User: I want to learn what makes a small protein a better predicted binder of a nucleotide exchange factor Fes1 domain-containing protein from Leotiomycetes. The sequence may be one domain of it.
Target: MKDSMSAILSTDPEMTMEARMVAFDNFEQLIENLDNANLMEPLKLWQPLISLLSSEESDLRMMAAWCIGTAVQNNEKSQKMLFSEGGIPPLVDLAISEKETREVRRKAVYALSSALRNYQEAMNEFVDEMKDKGQKNFGIVDAGDMDAVDGIINGMREEASKSA
Starting minibinder, 88 residues: MRTPRDVLDEILRPERPAIFADEEDESPPVAALFPRPPRRLRGLVARYERANYKGMTEQEERRLRFDLRDIIYDDREDIEEVRAREAA

The two are predicted to dock like this:
């Protein structure tokens, strides 16, 4: 995991985008394993991964959102880390941005779906971020109400799938 | 109570029309989209198996189906885009 992240973040001018994407794909495969996802905290990989949501390369923004979503899927420990490391606001920015590609918006919504379900603190921040950014005012949402959360996520998925 | 593997096996059956038993989703069967289970689906199931050792409650099963649908629909859109580009 650390070696893959170092390659993704490399400033070596000979590091091609293709090589970065191979490293990022390898990182995603590793993070699918729950034990590896739980190593994100002791290896100090949350801030580097979250920082890639602001990368100048859209493919890196997309892969960062993808990896975050995979890491937090049915993983309360990782949901807490994402929230405490400040990952919810940048995910909202990507999900709602008309300037992002459809693929980046879709992966941001994928990540939010996993980040918010059954985790009330992240849901509360998400609702506040959406309201503050001029989006829909959802009011108080119970993160444990899977139908309510599904309604929100499906609405965002529909908006994210629209052409830029 | 069903295991995460039971749910994946059900979804991958050729005759299954929907990811949720209680939905009116007329999407093609998942097996028709993929020649074998995608790596991401197997990874998700393994993650759930570690969290749900003795089978899932109805609420946990429903959460798994939401997560499976997120992956399946995401991969399906990518495949459809590639097919559309190759046809052009």
């Amino acid at each position: 995991m650390k070696d893959s992240m170092s390659a993704i973040l490399s400033t070596d001018p000979e590091m091609t985008m293709e090589a970065r994407m191979v490293a990022f794909d390898n990182f995603e495969q590793l993070i699918e394993n729950l034990d590896n996802a739980n190593l994100m905290e002791p290896l100090k990989l949350w801030q580097p991964l979250i920082s890639l949501l602001s990368s100048e390369e859209s493919d890196l923004r997309m892969m960062a959102a993808w990896c975050i979503g995979t890491a937090v899927q049915n993983n309360e420990k990782s949901q807490k880390m994402l929230f405490s490391e400040g990952g919810i606001p940048p995910l909202v920015d990507l999900a709602i941005s008309e300037k992002e590609t459809r693929e980046v918006r879709r992966k941001a919504v994928y990540a939010l779906s996993s980040a918010l379900r059954n985790y009330q603190e992240a849901m509360n921040e998400f609702v506040d971020e959406m309201k503050d950014k001029g989006q829909k005012n959802f009011g108080i949402v119970d993160a444990g109400d899977m139908d309510a959360v599904d309604g929100i996520i499906n609405g965002m998925r529909e908006e994210a799938s629209k052409s830029a | 109570m069903r295991t995460p593997r039971d749910v994946l096996d059900e979804i991958l059956r050729p005759e299954r029309p929907a990811i949720f038993a209680d939905e009116e989703d007329e999407s093609p069967p998942v097996a028709a989209l993929f020649p074998r289970p995608p790596r991401r689906l197997r990874g998700l199931v393994a993650r759930y198996e570690r969290a749900n050792y003795k089978g899932m409650t109805e609420q946990e099963e429903r959460r798994l189906r939401f997560d499976l649908r997120d992956i399946i629909y995401d991969d399906r859109e990518d495949i459809e885009e590639v097919r559309a580009r190759e046809a052009a």
How does the starting design sit on the target?

Reply: That is unclear. The model doesn't place it with confidence, so no contact can be named for any of its residues. Everything here is computed, not measured: the structures are predictions, and each verdict on binding comes from scoring the interface in them. In each step, substitutions are made in the best design so far, the parent sequence, and the result is compared with it.

User: Take p.Asp67Ala + p.Glu81Trp, both in the binder's helix 3. One acid becomes a small methyl group, the other a large aromatic ring. What happens?

Reply: The pair is predicted to be deleterious, so the parent sequence stays as it is. Two negative charges disappear, but neither the old nor the new residues have a reliable position on the target. The contacts therefore can't explain the drop or divide the blame.

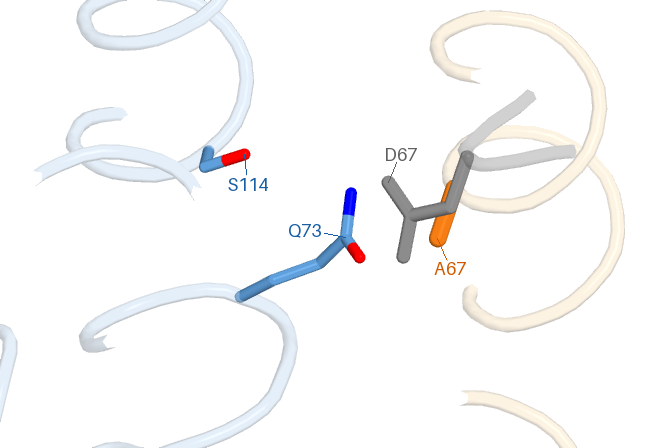
Close-up of p.Asp67Ala, with the old side chain in gray, the new one in orange and target residues Gln73 and Ser114 in blue. Each close-up shows one of several predicted models, with close polar atoms joined by dashes; the text follows the consensus of the predictions, so the two can differ.

User: On the same parent, what about p.Phe66Arg + p.Asp70Ile? Helix 3 swaps an aromatic ring for a positive charge, and an acid for a greasy side chain.

Reply: By the computed score this version is inferior, and it is not kept. Both sites change character completely, but the placement is uncertain before and after. Which substitution hurts, and through which target residue, stays open.

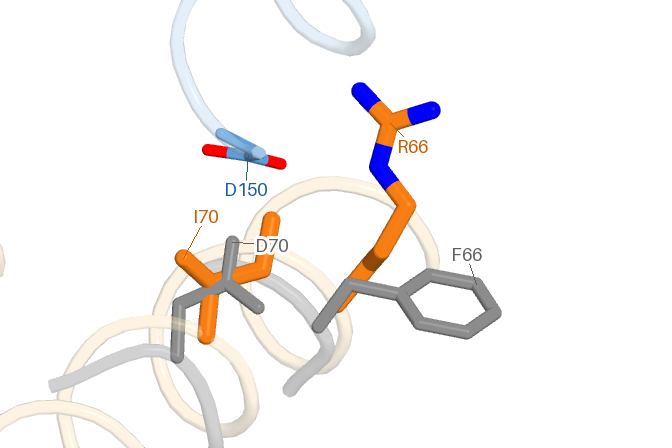
Close-up of p.Phe66Arg + p.Asp70Ile near target residue Asp150, with the old binder laid onto the new pose.

User: Now a single substitution in helix 2, p.Arg39Thr. It trades a long, positively charged side chain for a short, neutral one. Does the design tolerate it?

Reply: Not according to the prediction, which calls it deleterious; Arg39 stays. Because nothing else changes, the loss belongs to this position. Losing the positive charge may be the reason, though no trusted contact is available to confirm it.

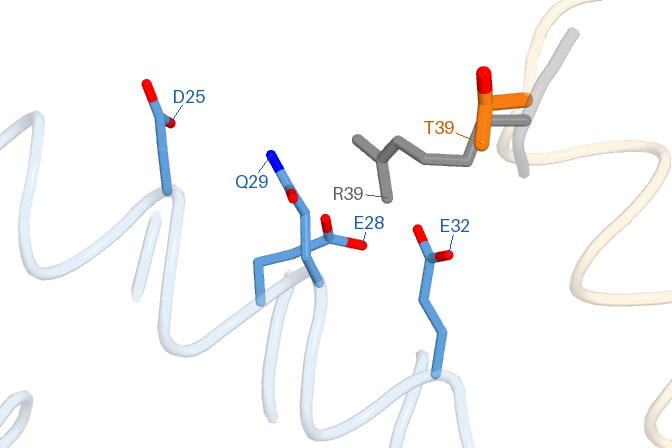
Close-up of p.Arg39Thr with target residues Asp25, Glu28, Gln29 and Glu32.

User: Next, p.Arg62Leu + p.Arg69Glu in helix 3. One arginine loses its charge and the other has its charge reversed. How does that fare?

Reply: It is inferior to the parent sequence by the score, so both arginines remain. The helix becomes much less positive, which could matter if either arginine faces acidic target residues. That is only a guess, since neither version has a dependable pose.

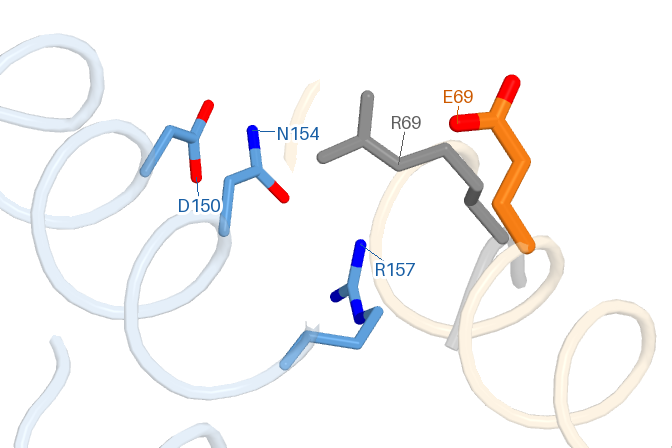
Close-up of p.Arg69Glu with target residues Asp150, Asn154 and Arg157.

User: What if p.Ile71Ala simply trims a greasy side chain in helix 3?

Reply: The smaller residue is predicted to be deleterious, and Ile71 is retained. The substitution stands alone, so the lost hydrophobic bulk is the likely cause. Whether that bulk serves the interface or the binder's own packing can't be read from the model.

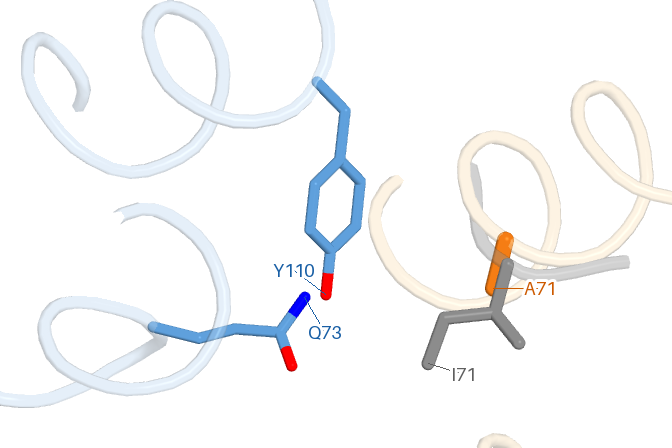
Close-up of p.Ile71Ala with target residues Gln73 and Tyr110.

User: And p.Leu44Gln + p.Phe66Leu? Helix 2 gains a polar group where it had a greasy one, while helix 3 gives up an aromatic ring but stays hydrophobic.

Reply: Again the prediction is unfavorable: the pair scores as inferior, and the parent sequence is unchanged. Either site could be responsible. No contact is resolved at residue 44 or 66 in either version, so the structure offers no explanation.

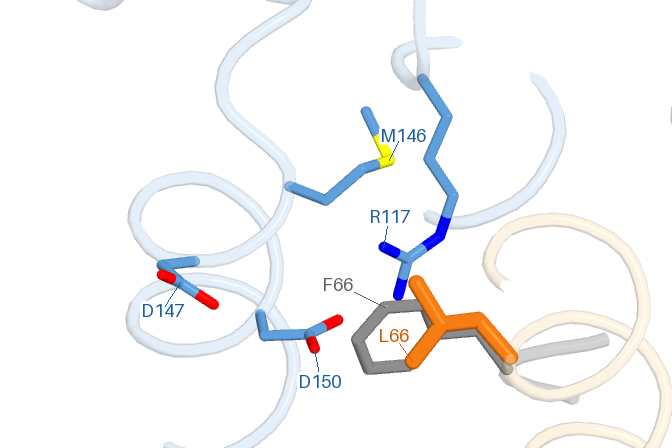
Close-up of p.Phe66Leu with target residues Arg117, Met146, Asp147 and Asp150.

User: Then p.Glu77Gln, in helix 3. The size hardly changes, but the negative charge goes. Does that matter?

Reply: It is predicted to be neutral, and the parent sequence keeps Glu77. The new Gln77 is modelled against target Arg106, whereas Glu77 had no reliable contact to compare. At this stage, the charge at residue 77 doesn't seem essential.

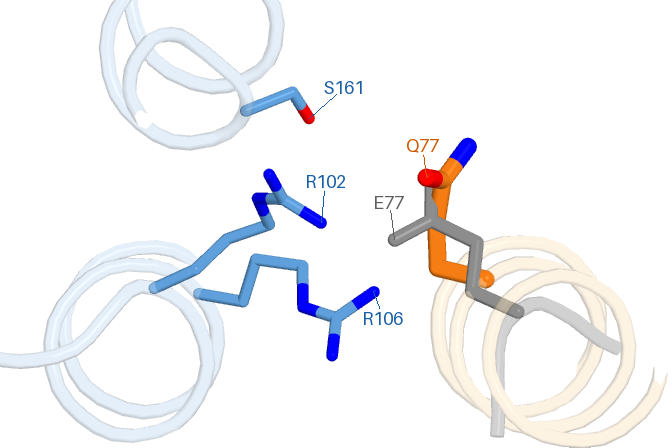
Close-up of p.Glu77Gln with target residues Arg102, Arg106 and Ser161.

User: Back in helix 2, consider p.Arg40Met + p.Tyr48Phe. The first removes a charge but keeps a long side chain; the second removes only a hydroxyl group.

Reply: This step is inferior by the computed score and is dropped. The first substitution is the larger chemical change, but that doesn't prove it is the culprit. The pose is too uncertain to show what either residue touches.

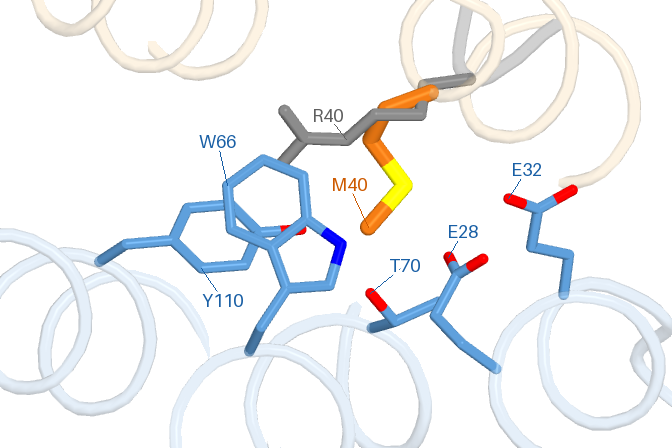
Close-up of p.Arg40Met with target residues Glu28, Glu32, Trp66, Thr70 and Tyr110.

User: How about p.Ala51Gln, also in helix 2? A tiny side chain becomes a longer one that can form hydrogen bonds.

Reply: It is predicted to be beneficial, and the Gln51 design becomes the new parent sequence. Ala51 had no dependable contact. Gln51 is modelled against target Leu34 and hydrogen-bonds with target Asn74, including its backbone. The added reach and polarity probably suit this polar loop, which alanine's methyl group could not hydrogen-bond.

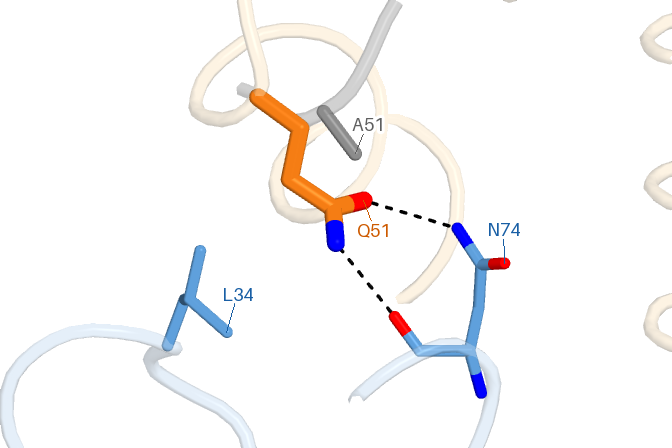
Close-up of p.Ala51Gln with target residues Leu34 and Asn74.

User: With Gln51 in place, what do p.Arg39Ser + p.Arg63Glu do? Helix 2 loses a positive charge, and helix 3 has one reversed.

Reply: Together they are predicted to be deleterious, so both arginines stay. In the parent sequence, Arg39 forms salt bridges with target Glu28 and Glu32 and rests against Gln29, while Arg63 hydrogen-bonds to target Asn74. In the variant, confidence in the pose is lost and none of these contacts can be relied on. Loss of the positive charge opposite two glutamates plausibly contributes, but the share due to residue 63 is unknown.

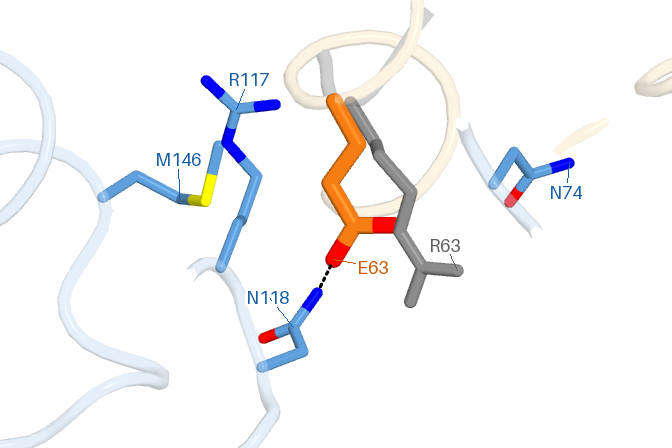
Close-up of p.Arg63Glu with target residues Asn74, Arg117, Asn118 and Met146.

User: Now p.Asp74Ser, in the middle of helix 3: a smaller side chain, still polar, but without the negative charge.

Reply: The serine version is inferior by the score, and Asp74 is kept. Asp74 forms a salt bridge with target Lys107 and lies against it, while its backbone hydrogen-bonds to Arg106. Ser74 sits against target Tyr110 instead, with its backbone bonded to Lys107. The lost salt bridge is the likeliest reason. Other contacts shift too: Arg39 gains a salt bridge with target Asp25, but Arg47, Arg50 and Gln51 each lose a contact.

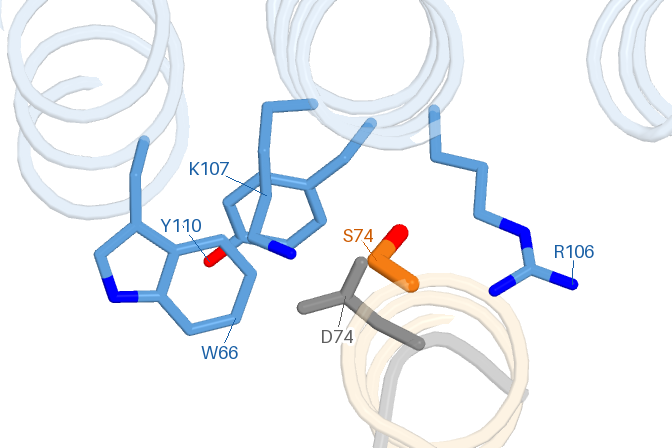
Close-up of p.Asp74Ser with target residues Trp66, Arg106, Lys107 and Tyr110.

User: What about p.Arg40Pro + p.Glu77Ala? One puts a proline into helix 2; the other shortens an acid in helix 3.

Reply: This pair is predicted to be strongly deleterious, and the parent sequence stands. Arg40 lies against target Trp66, though close to the like charge of Lys107. Glu77 has a salt bridge and packing with target Arg106, plus a hydrogen bond to Ser161. The variant has no trustworthy pose. Proline tends to disrupt helices, so it is the prime suspect, but the pair doesn't isolate it.

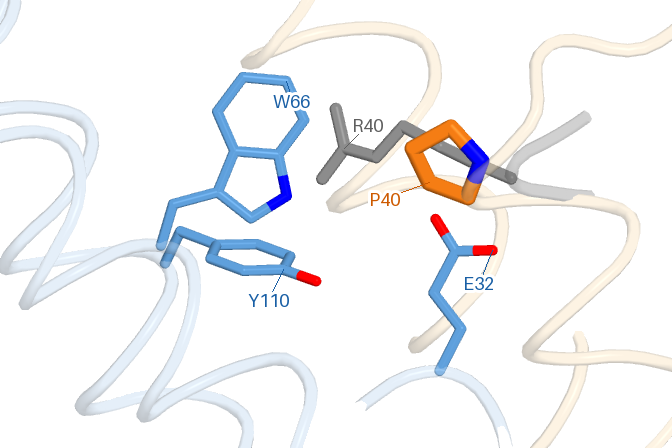
Close-up of p.Arg40Pro with target residues Glu32, Trp66 and Tyr110.

User: And p.Phe66Gln + p.Asp78Glu? An aromatic ring becomes a polar amide, while an acid merely gets longer.

Reply: The result is far inferior by the computed score, and neither substitution is carried forward. Phe66 packs against target Arg117, Met146 and Asp150. Asp78 forms salt bridges with Arg106 and Lys107, despite sitting near the like charge of Glu103. All of this becomes unreliable in the variant. Losing the ring's packing may matter, but the two effects can't be separated.

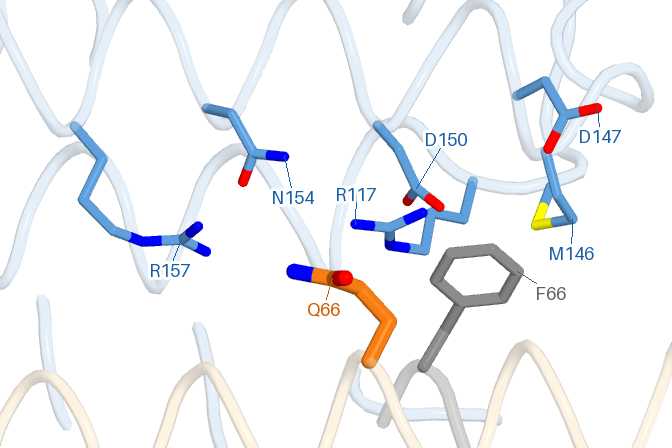
Close-up of p.Phe66Gln with target residues Arg117, Met146, Asp147, Asp150, Asn154 and Arg157.

User: Try p.Arg63His + p.Glu77Ala, also in helix 3. A long basic side chain becomes a compact ring, and Glu77 is shortened again.

Reply: Here the prediction is beneficial, and both substitutions enter the parent sequence. Arg63's hydrogen bond to target Asn74 gives way to His63 packing on Arg117 and Met146 and hydrogen-bonding to Asn118. Ala77 still touches Arg106 but gives up the salt bridge and the bond to Ser161. Asp70 also loses its salt bridge with Arg117. The new histidine contacts may outweigh these losses, though the credit belongs to the pair. Ala77 is evidently tolerable in this setting.

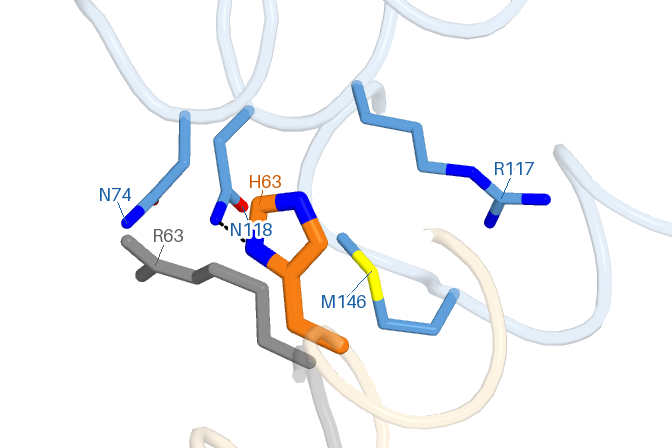
Close-up of p.Arg63His with target residues Asn74, Arg117, Asn118 and Met146.

User: From that parent, what do p.Phe66Ser + p.Arg69Gly do? Both replace a large side chain in helix 3 with a very small one.

Reply: They are superior by the score and become part of the parent sequence. Phe66's packing on Arg117, Met146 and Asp150 is replaced by Ser66 hydrogen-bonding to target Arg117 and Asp150, while still touching Arg117. Arg69 had a salt bridge with Asp150 but sat near the like charge of Arg157; Gly69 has no lasting contact. Elsewhere, Arg62 now reaches Met146 and Asp150, and Asp70 regains its salt bridge with Arg117. Less bulk may let these neighbors engage, but the gain can't be assigned to one substitution.

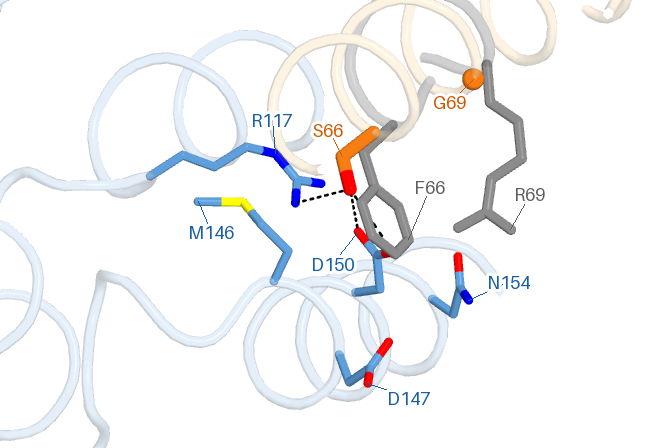
Close-up of p.Phe66Ser + p.Arg69Gly with target residues Arg117, Met146, Asp147, Asp150 and Asn154.

User: Does p.Arg40Met, on its own in this parent, change the picture for helix 2?

Reply: It is predicted to be deleterious, so Arg40 remains. The contacts don't explain why: Met40 still packs on target Trp66, the like charge near Lys107 is gone, and Asp74 even gains packing on Arg106. The arginine seems to contribute something the contacts don't capture.

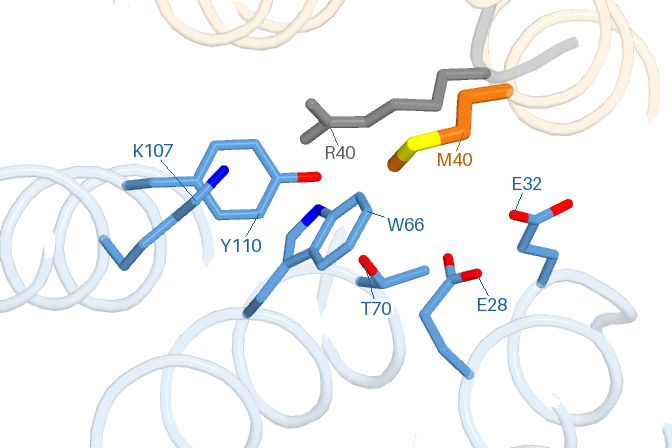
Close-up of p.Arg40Met with target residues Glu28, Glu32, Trp66, Thr70, Lys107 and Tyr110.

User: And p.Gly43Ala, which adds a single methyl group to helix 2?

Reply: Neutral, by the prediction, so the parent sequence keeps Gly43. The glycine makes only marginal contact with target Glu32, and Ala43 packs against it more fully. Meanwhile Gln51 loses a hydrogen bond with Asn74. The small gain and the small loss may cancel out.

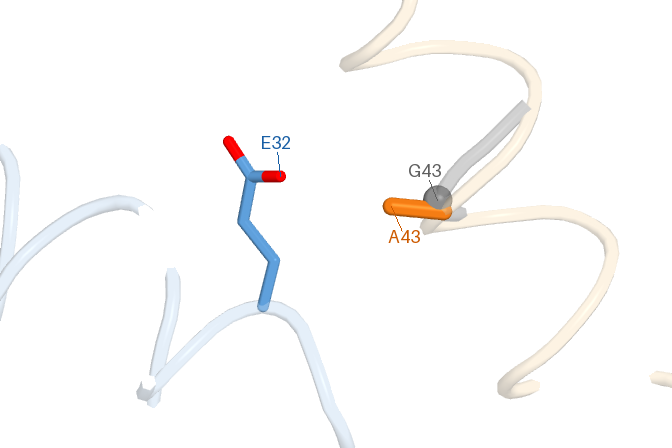
Close-up of p.Gly43Ala with target residue Glu32.

User: Which design is the overall best, then?

Reply: It is the parent sequence carrying p.Ala51Gln + p.Arg63His + p.Phe66Ser + p.Arg69Gly + p.Glu77Ala. It is predicted to be far superior to the starting design, and its modelled interface is confident.
Best design: MRTPRDVLDEILRPERPAIFADEEDESPPVAALFPRPPRRLRGLVARYERQNYKGMTEQEERHLRSDLGDIIYDDRADIEEVRAREAA

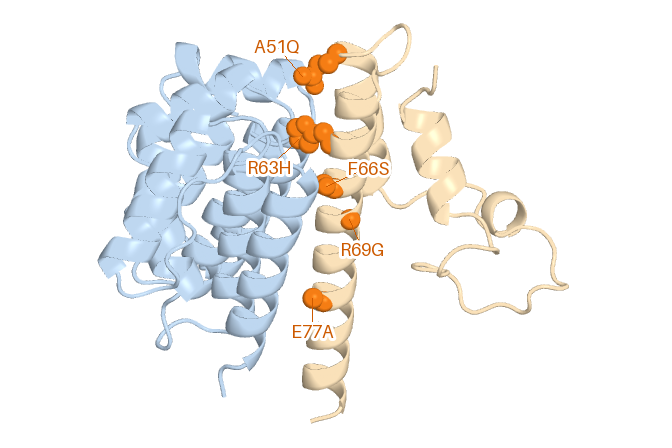
The whole final complex, with the target in pale blue, the binder in pale orange and the side chains that differ from the start as orange spheres.

User: What does this target want from a binder?

Reply: The predictions favor two helices with largely opposite charges. Helix 2 should be basic where the target is acidic: Arg39 pairs with target Glu28 and Glu32, and Arg50 with Asp35, while Arg47 hydrogen-bonds to the target's backbone. Every replacement tried at Arg39 scores worse, one of them alone. Arg40 also looks worth keeping, although its contacts don't say why. At position 51, a side chain long and polar enough to reach Asn74 is favored; glutamine is the clearest single gain.

Helix 3 should present acids to the target's basic patch. Asp70, Asp74, Asp78 and Glu81 face various members of the group Arg106, Lys107, Arg117 and Arg157. Only Asp74 is tested alone, and removing its charge is unfavorable. Arg62 is the useful exception, pairing with target Asp147 and Asp150.

Near Arg117 and Asn118, His63 and Ser66 are modelled in good contact, but each arrives with a partner. Ser66 isn't proof that any polar residue works there, since glutamine belongs to a strongly unfavorable pair. Position 77 is forgiving: glutamine is neutral, and alanine appears in both a good pair and a bad one.

What to avoid, on these predictions, is stripping charge from Arg39 or Asp74, replacing Arg40, or trimming Ile71. Proline within helix 2 is a likely hazard too, though it was never tested alone.